# Mutations in a nanobody against a bacterial NIPSNAP family protein

The nanobody covered a surface of the target, a bacterial NIPSNAP family protein, where helices lay beside a β-strand and charged side chains mixed with nonpolar ones. All structures and binding outcomes here were computed, not measured.

Target sequence: MTAMSERIFELRTYVTNPGKLAALHRRFREHTLGLFERHGMEVVGFFTPTEGPDAERTLIYLLAFPDRATADQAWQNFRTDPDWIKAKDESEVDGPLMERIESQFLDPTDYSPVR

Starting nanobody: QVQLVESGGGLVQAGGSLRLSCAASGNIYRERFWGWYRQTPGSQRELVATIYLLEGQSAGNTNYVDSVKGRFTISGDNAKNTVYLQMSSLKPEDTAVYYCNLEAWVDDGRRYYDYWGQGTQVTVSS

Backbone model:
Amino acid sequence: MTAMSERIFELRTYVTNPGKLAALHRRFREHTLGLFERHGMEVVGFFTPTEGPDAERTLIYLLAFPDRATADQAWQNFRTDPDWIKAKDESEVDGPLMERIESQFLDPTDYSPVR
Amino acid sequence: QVQLVESGGGLVQAGGSLRLSCAASGNIYRERFWGWYRQTPGSQRELVATIYLLEGQSAGNTNYVDSVKGRFTISGDNAKNTVYLQMSSLKPEDTAVYYCNLEAWVDDGRRYYDYWGQGTQVTVSS
Repeated sequence: MTAMSERIFELRTYVTNPGKLAALHRRFREHTLGLFERHGMEVVGFFTPTEGPDAERTLIYLLAFPDRATADQAWQNFRTDPDWIKAKDESEVDGPLMERIESQFLDPTDYSPVR
Repeated sequence: QVQLVESGGGLVQAGGSLRLSCAASGNIYRERFWGWYRQTPGSQRELVATIYLLEGQSAGNTNYVDSVKGRFTISGDNAKNTVYLQMSSLKPEDTAVYYCNLEAWVDDGRRYYDYWGQGTQVTVSS
């Protein structure tokens, strides 16, 4: 059998400081999505919780990468991009947007329609 | 859970040198992205230099603002959770409060935070 490479996924949860979710959405629309595309970072989807104690300050999204090394390199390229650094600094002149970011790398199951 | 403590600032004559240090307390996992920023009153803070260090590396990808290229050197020591800014050929326009920044993973590599120090004053007299 010739081995087929499975993609790896990264589930990211952004929890903003109070009142900062709209600014985070704006930064994604205006800067982050384009920078993800520039650096080859495939977005599977963006979501917000429909309910829960932090729903009004939470953004959840799923990325796909060929492997972990590619993910690590893509994040390095993204984070060191001067356009990203400027966008982040400008978005945070009135204080940081994020309280915390959580990340988990995931392998798809053999029954997952997204692989 | 992570605190950044800057040191090494002070008063120096033009043409002189200073070395800033910033040490992070706590356990840090995976890569570290360090930065030095500076700010004068009434202005937005300005990026000065960055270094991106993968786990286990002693050298990393560095970037500098044009006004400090050739005069400032950023370096890191992952074993000490410390970043340095060696400043040489200092000019009065380098006078500012310098802030250490660290973007890093904690909690066994599961959570990512953006940490800032309280700043250290650098004053370059003519």

Numbering is sequential along each chain and follows no antibody scheme. All mutations were in the binder, and each variant was compared with the working design, the best one up to that point.

## R30D, L54Y and R111A

Binder R30 lay near the like-charged target R68, and L54 grazed target Q76. R111 packed and formed a salt bridge with target E102, close to target R100. The variant looked like a much weaker binder in the prediction. It had no reliable pose, and the lost salt bridge was only one possible cause.

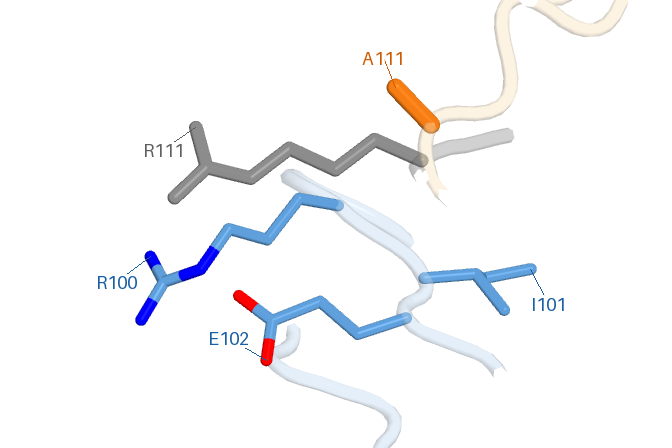
R111A near target R100, I101 and E102, with the old side chain gray, the new one orange and target residues blue. Each close-up shows one of several predicted models, with close polar atoms joined by dashes; the text follows the consensus of the predictions, so the two can differ.

## Y52N and R110K

Y52, in CDR2, packed against target Q76, R79 and T80, while R110, in CDR3, made a backbone hydrogen bond with target S103. The predicted outcome was looser binding. The complex could not be modelled with confidence. Lysine kept the charge and backbone of R110, making the missing aromatic ring the likelier explanation.

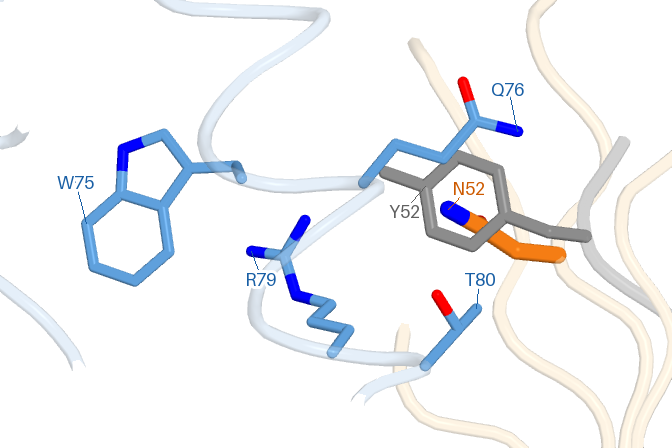
Y52N beside target Q76, R79 and T80.

## F33L, E103Q and D108N

F33, in CDR1, rested on target R79 and T80. In CDR3, E103 brushed target R79 and K88, and D108 had no steady partner. The models suggested that this variant might well bind more tightly, and it became the working design.

L33 lightly touched target R79, T80 and I85, Q103 packed on target K88, and N108 made a hydrogen bond involving backbone with target R68. Binder W105 moved from target S103 to R79, L47 left target I85, and R30 no longer approached target R68. A better fit along the helices may have contributed, but no mutation was isolated.

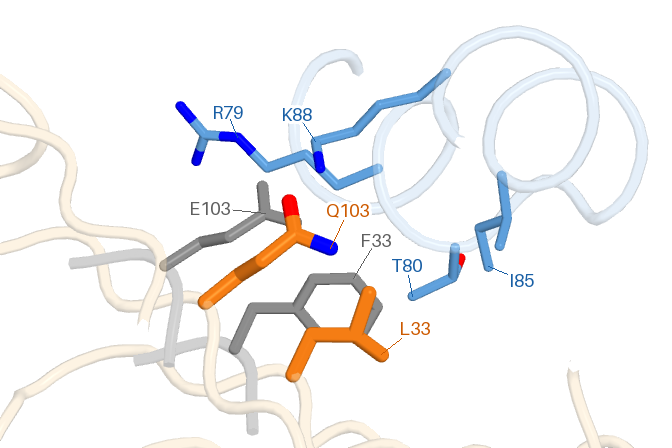
F33L and E103Q with target R79, T80, I85 and K88.

## L33I, W105A and D114V

L33 sat loosely against target R79, T80 and I85, and W105 packed on target R79. D114 formed a salt bridge with target K88, near the like-charged target E92. Predicted binding moved sharply downward, and no dependable pose emerged. Removing both a large ring and an ion pair plausibly left too little to hold CDR3 in place.

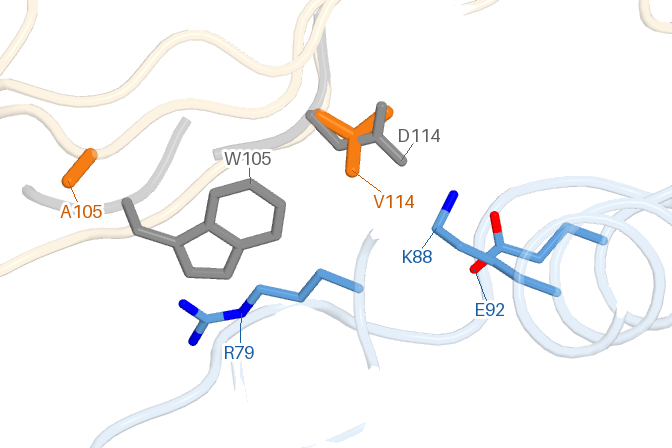
D114V and W105A laid onto the earlier pose, with target R79, K88 and E92.

## D107S, R110V and R111I

Within CDR3, D107 had no stable contact, R110 bonded backbone to backbone with target S103, and R111 now only grazed target I101. The variant looked like a better binder in the prediction, and all three mutations were carried forward.

I111 packed on target I101 and S103 and made a backbone hydrogen bond with the former, while binder G109 took over the bond to target S103. V110 packed on target R100. S107 brushed target R68, which N108 released. Valine and isoleucine favor extended backbones, so they may have helped the loop pair with the target strand while removing positive charge near its arginines.

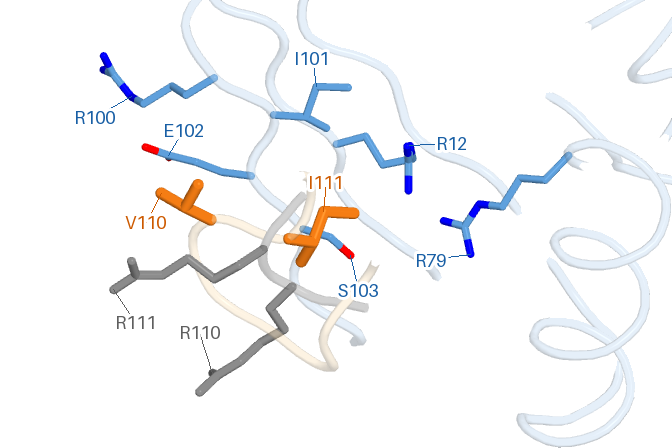
R110V and R111I with target R100, I101, E102 and S103, the old binder laid onto the new pose.

## E31L, V110T and Y112N

E31, in CDR1, packed and formed a salt bridge with target R79. V110 and Y112 lay against target R100 and I101, respectively. The computed outcome was far looser binding, with no trustworthy pose. The variant gave up an ion pair and made two packing residues more polar, and either could have mattered.

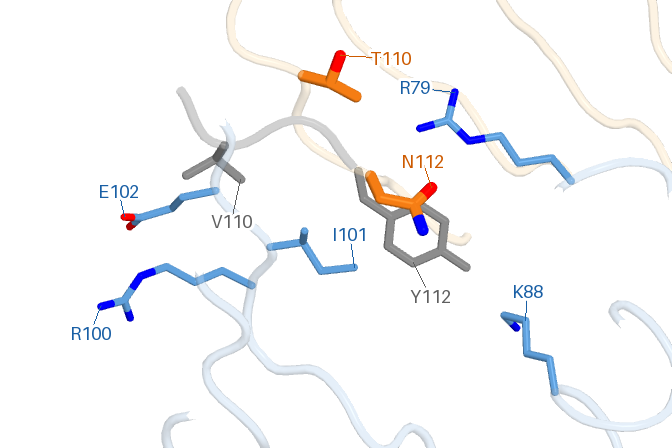
V110T and Y112N laid onto the earlier pose, near target R100, I101 and E102.

## Y52H, G109Y and Y112F

Y52 covered target Q76 and T80, G109 made its backbone bond with target S103, and Y112 packed on target I101. Taken together, these mutations were predicted to weaken binding greatly. The binder's placement was uncertain. Although positions 52 and 112 stayed aromatic, a bulky residue replacing glycine may have distorted the loop.

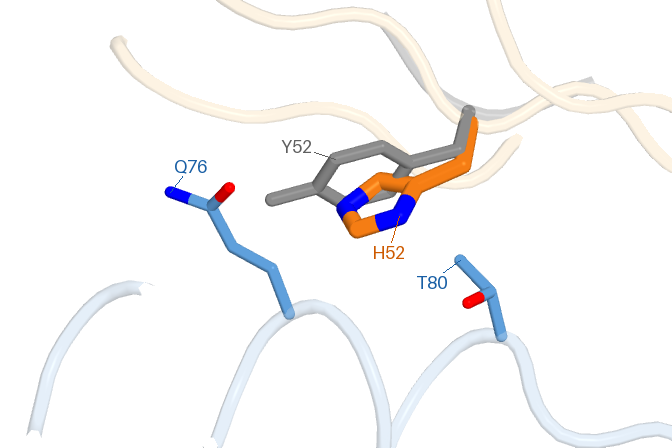
Y52H laid onto the earlier pose, with target Q76 and T80.

## Y52N and V110L

Y52 packed on target Q76 and T80, and V110 on target R100. The direction of predicted binding was steeply downward, without a credible pose. This second setback involving Y52N pointed toward the lost ring, though leucine's weaker strand preference may also have counted.

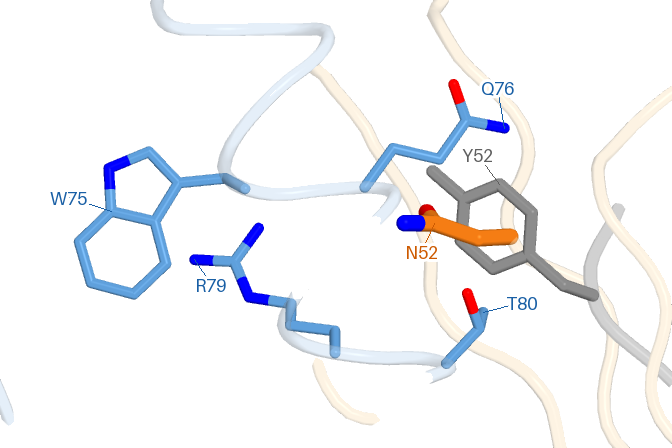
Y52N with target W75, Q76, R79 and T80.

## E31K, L54V and G109D

E31 paired with target R79, L54 now packed on target Q76, and G109 bonded to the backbone of target S103. The variant looked like a far poorer binder in the models, which gave no firm pose. Lysine would have put a positive charge beside target R79, and aspartate may have restricted a backbone that needed glycine.

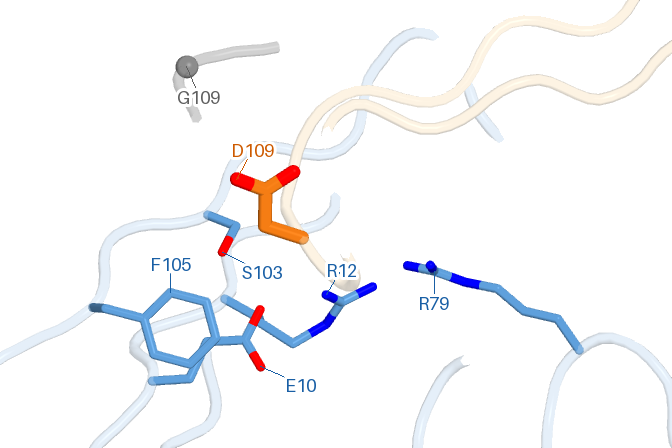
G109D laid onto the earlier pose, near target R12, S103 and F105.

## L33V, N108T and D114W

L33 now packed on target I85, N108 skimmed target S103, and D114 held the salt bridge to target K88. Much looser binding was the predicted result, and the pose was unresolved. Valine may have been too short to reach target I85, and tryptophan could not replace the ion pair.

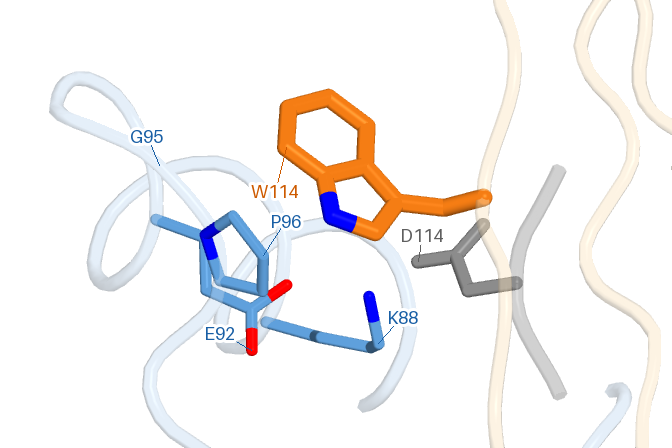
D114W near target K88 and E92.

## Y52F and I111Q

Y52 lay on target Q76 and T80, while I111 packed on target I101 and S103 and bonded to the backbone of the former. By the computation, the variant might well bind far less tightly.

F52 kept both contacts, but Q111 only grazed target I101, and binder L54 left target Q76. The weakened strand pairing was the likelier cause, although a role for the tyrosine hydroxyl was not excluded.

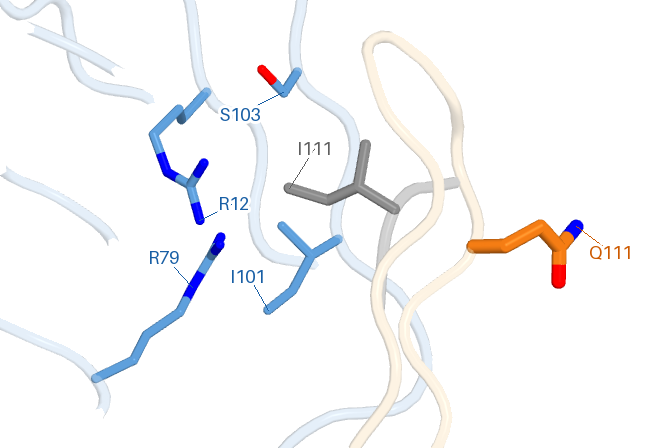
I111Q with target R12, R79, I101 and S103.

## E31D, L33Q and G109R

E31 packed and paired with target R79, L33 rested on target I85, and G109 hydrogen-bonded to target S103. Predicted binding fell steeply.

D31 kept the salt bridge without the packing, Q33 traded target I85 for a hydrogen bond to the target R79 backbone, and R109 lost the strand bond. Binder W105 shifted from target R79 to S103, and L54 and V110 lost their packing. New contacts from Y52 to target R79 and from I111 to target R100 apparently did not compensate.

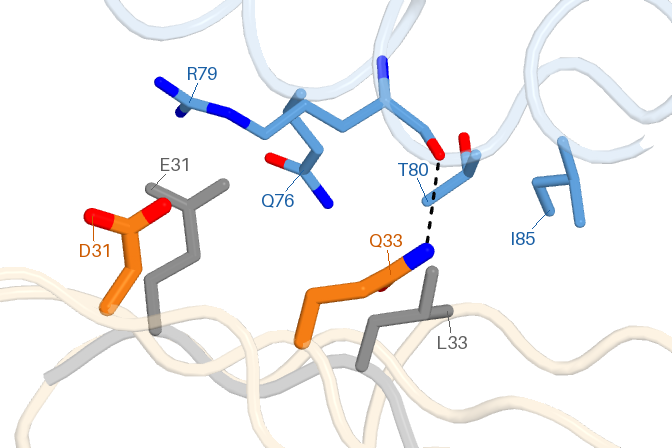
L33Q and E31D with target Q76, R79, T80 and I85.

## L33F, Y52G and Q103F

L33 packed on target I85, Y52 on target Q76 and T80, and Q103 on target K88. The variant looked much worse as a predicted binder and had no well-defined pose. Position 33 had held phenylalanine at the start, so the loss of the Y52 side chain or the new bulk at 103 seemed more suspect.

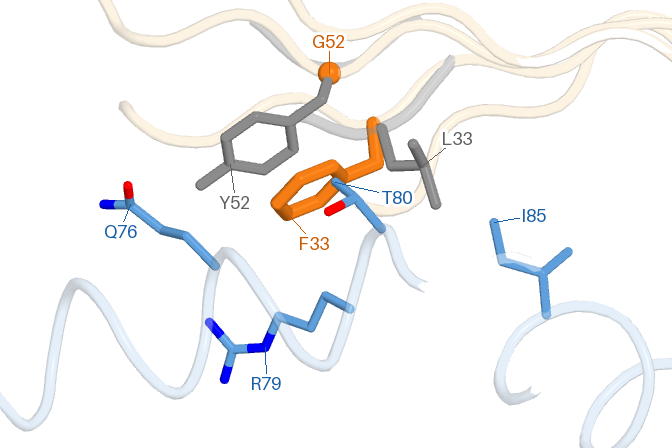
L33F and Y52G laid onto the earlier pose, with target Q76, R79, T80 and I85.

## W105E and I111W

W105 lay against target R79, and I111 against target I101 and S103. The modelled outcome was a far looser binder.

E105 found no steady partner despite its complementary charge. W111 kept the backbone bond to target I101 but packed on target R79 instead. Binder L33 moved to target R79 as L47 took over target I85, E31 neared the like-charged target D72, and Q44 and L54 lost contact with target V93 and Q76, respectively. The relocated ring seemed a poor substitute for the earlier packing.

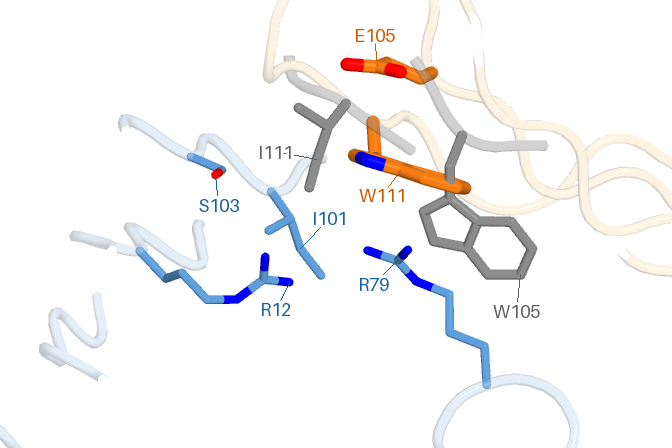
I111W and W105E with target R12, R79, I101 and S103.

## Q57T and Y113Q

Neither Q57, in CDR2, nor Y113, in CDR3, had a steady target contact in the working design. The prediction was that this variant might well bind more tightly, and both mutations were kept.

The new residues also made no steady contact. Elsewhere, binder S107 gained a hydrogen bond to target R68, and L54 left target Q76. The contacts did not clearly explain the gain.

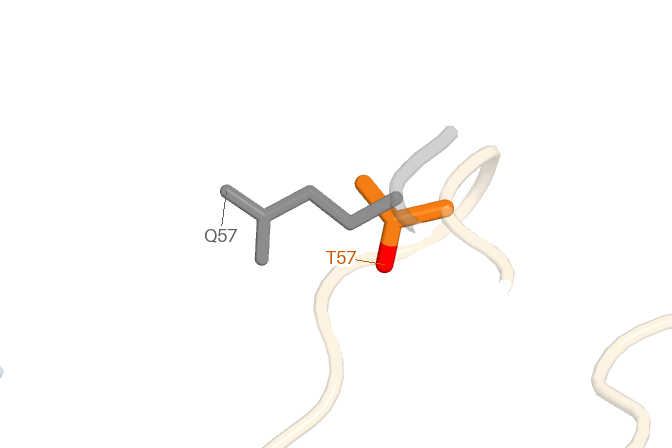
Q57T, with no target residue close enough to be drawn.

## Y52T and I111L

Y52 packed on target Q76 and T80, and I111 joined target I101 and S103 along the strand. Predicted binding turned sharply downward, and no reliable pose was found. Threonine offered less surface than tyrosine, and leucine, though as hydrophobic as isoleucine, may have fitted the strand less well.

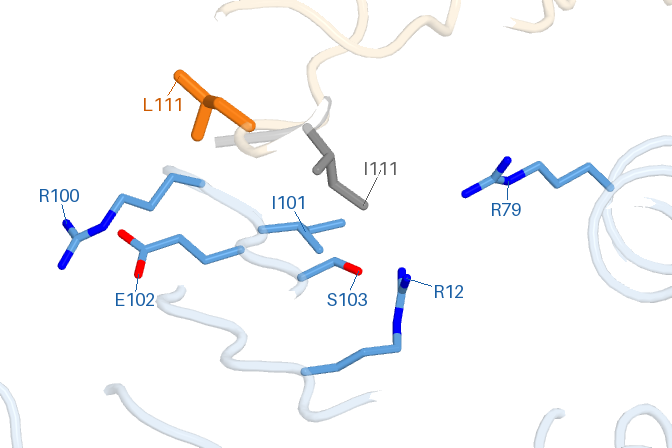
I111L near target R100, I101, E102 and S103.

## Y52D, G109Y and Y112R

Y52 contacted target Q76 and T80, G109 the backbone of target S103, and Y112 target I101. The variant looked like a much weaker binder in the models, and its position could not be established. It probably disturbed both helix and strand contacts, since two packing rings became charged groups and the glycine became bulky.

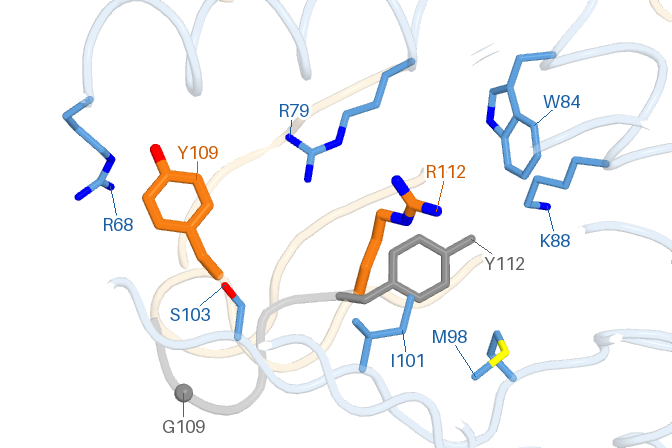
G109Y and Y112R laid onto the earlier pose, near target R79, I101 and S103.

## L33G and Q103F

L33 packed on target I85, and Q103 on target K88. The expected outcome was far looser binding. The binder adopted a different pose, in which G33 brushed target R79 and F103 packed against it. Removing one side chain and enlarging the other probably spoiled the fit to the helix.

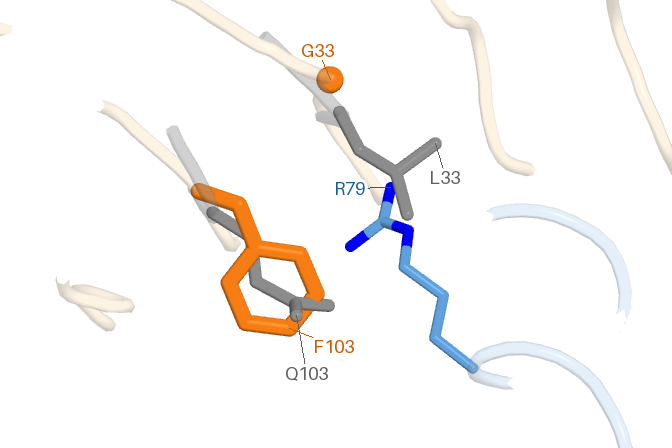
Q103F and L33G with target R79, the old binder laid onto the new pose.

## The final design

The best design carried F33L, Q57T, E103Q, D107S, D108N, R110V, R111I and Y113Q. It was predicted to bind far better than the starting nanobody, with a confidently modelled interface.

Final sequence: QVQLVESGGGLVQAGGSLRLSCAASGNIYRERLWGWYRQTPGSQRELVATIYLLEGTSAGNTNYVDSVKGRFTISGDNAKNTVYLQMSSLKPEDTAVYYCNLQAWVSNGVIYQDYWGQGTQVTVSS

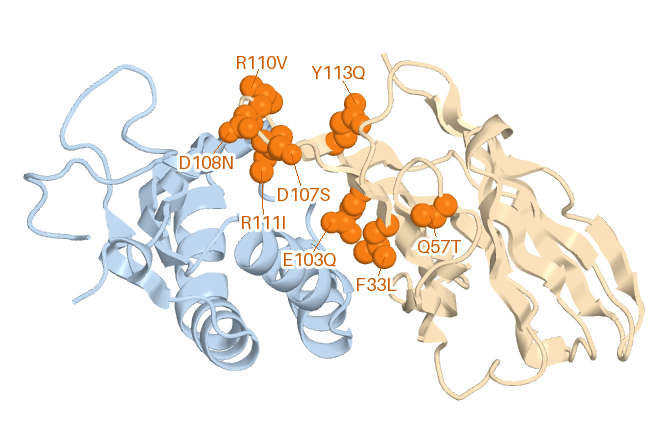
The final complex, with the target pale blue, the binder pale orange and the side chains that differ from the start as orange spheres.

## What the predictions favored on this target

Along the target strand, the predictions favored CDR3 backbone pairing with target I101 and S103. This went with glycine at binder position 109, β-branched hydrophobic residues at 110 and 111, and tyrosine at 112.

On the helices, they favored an acid and a large ring, binder E31 and W105, against target R79. Binder Y52 covered target Q76 and T80, and the medium-sized aliphatic L33 met target I85. Target K88 took packing from binder Q103 and a salt bridge from D114. At the margins, binder S107 and framework Y37 hydrogen-bonded to target R68 and D89, respectively, and framework Q44 packed on target V93.

The predictions disfavored variants that replaced Y52, G109, L33 or I111, removed the rings at 105 or 112, or gave up the acids at 31 or 114. Even conservative substitutions appeared among them. Because every variant combined mutations, these preferences remained inferences, strongest where different combinations agreed.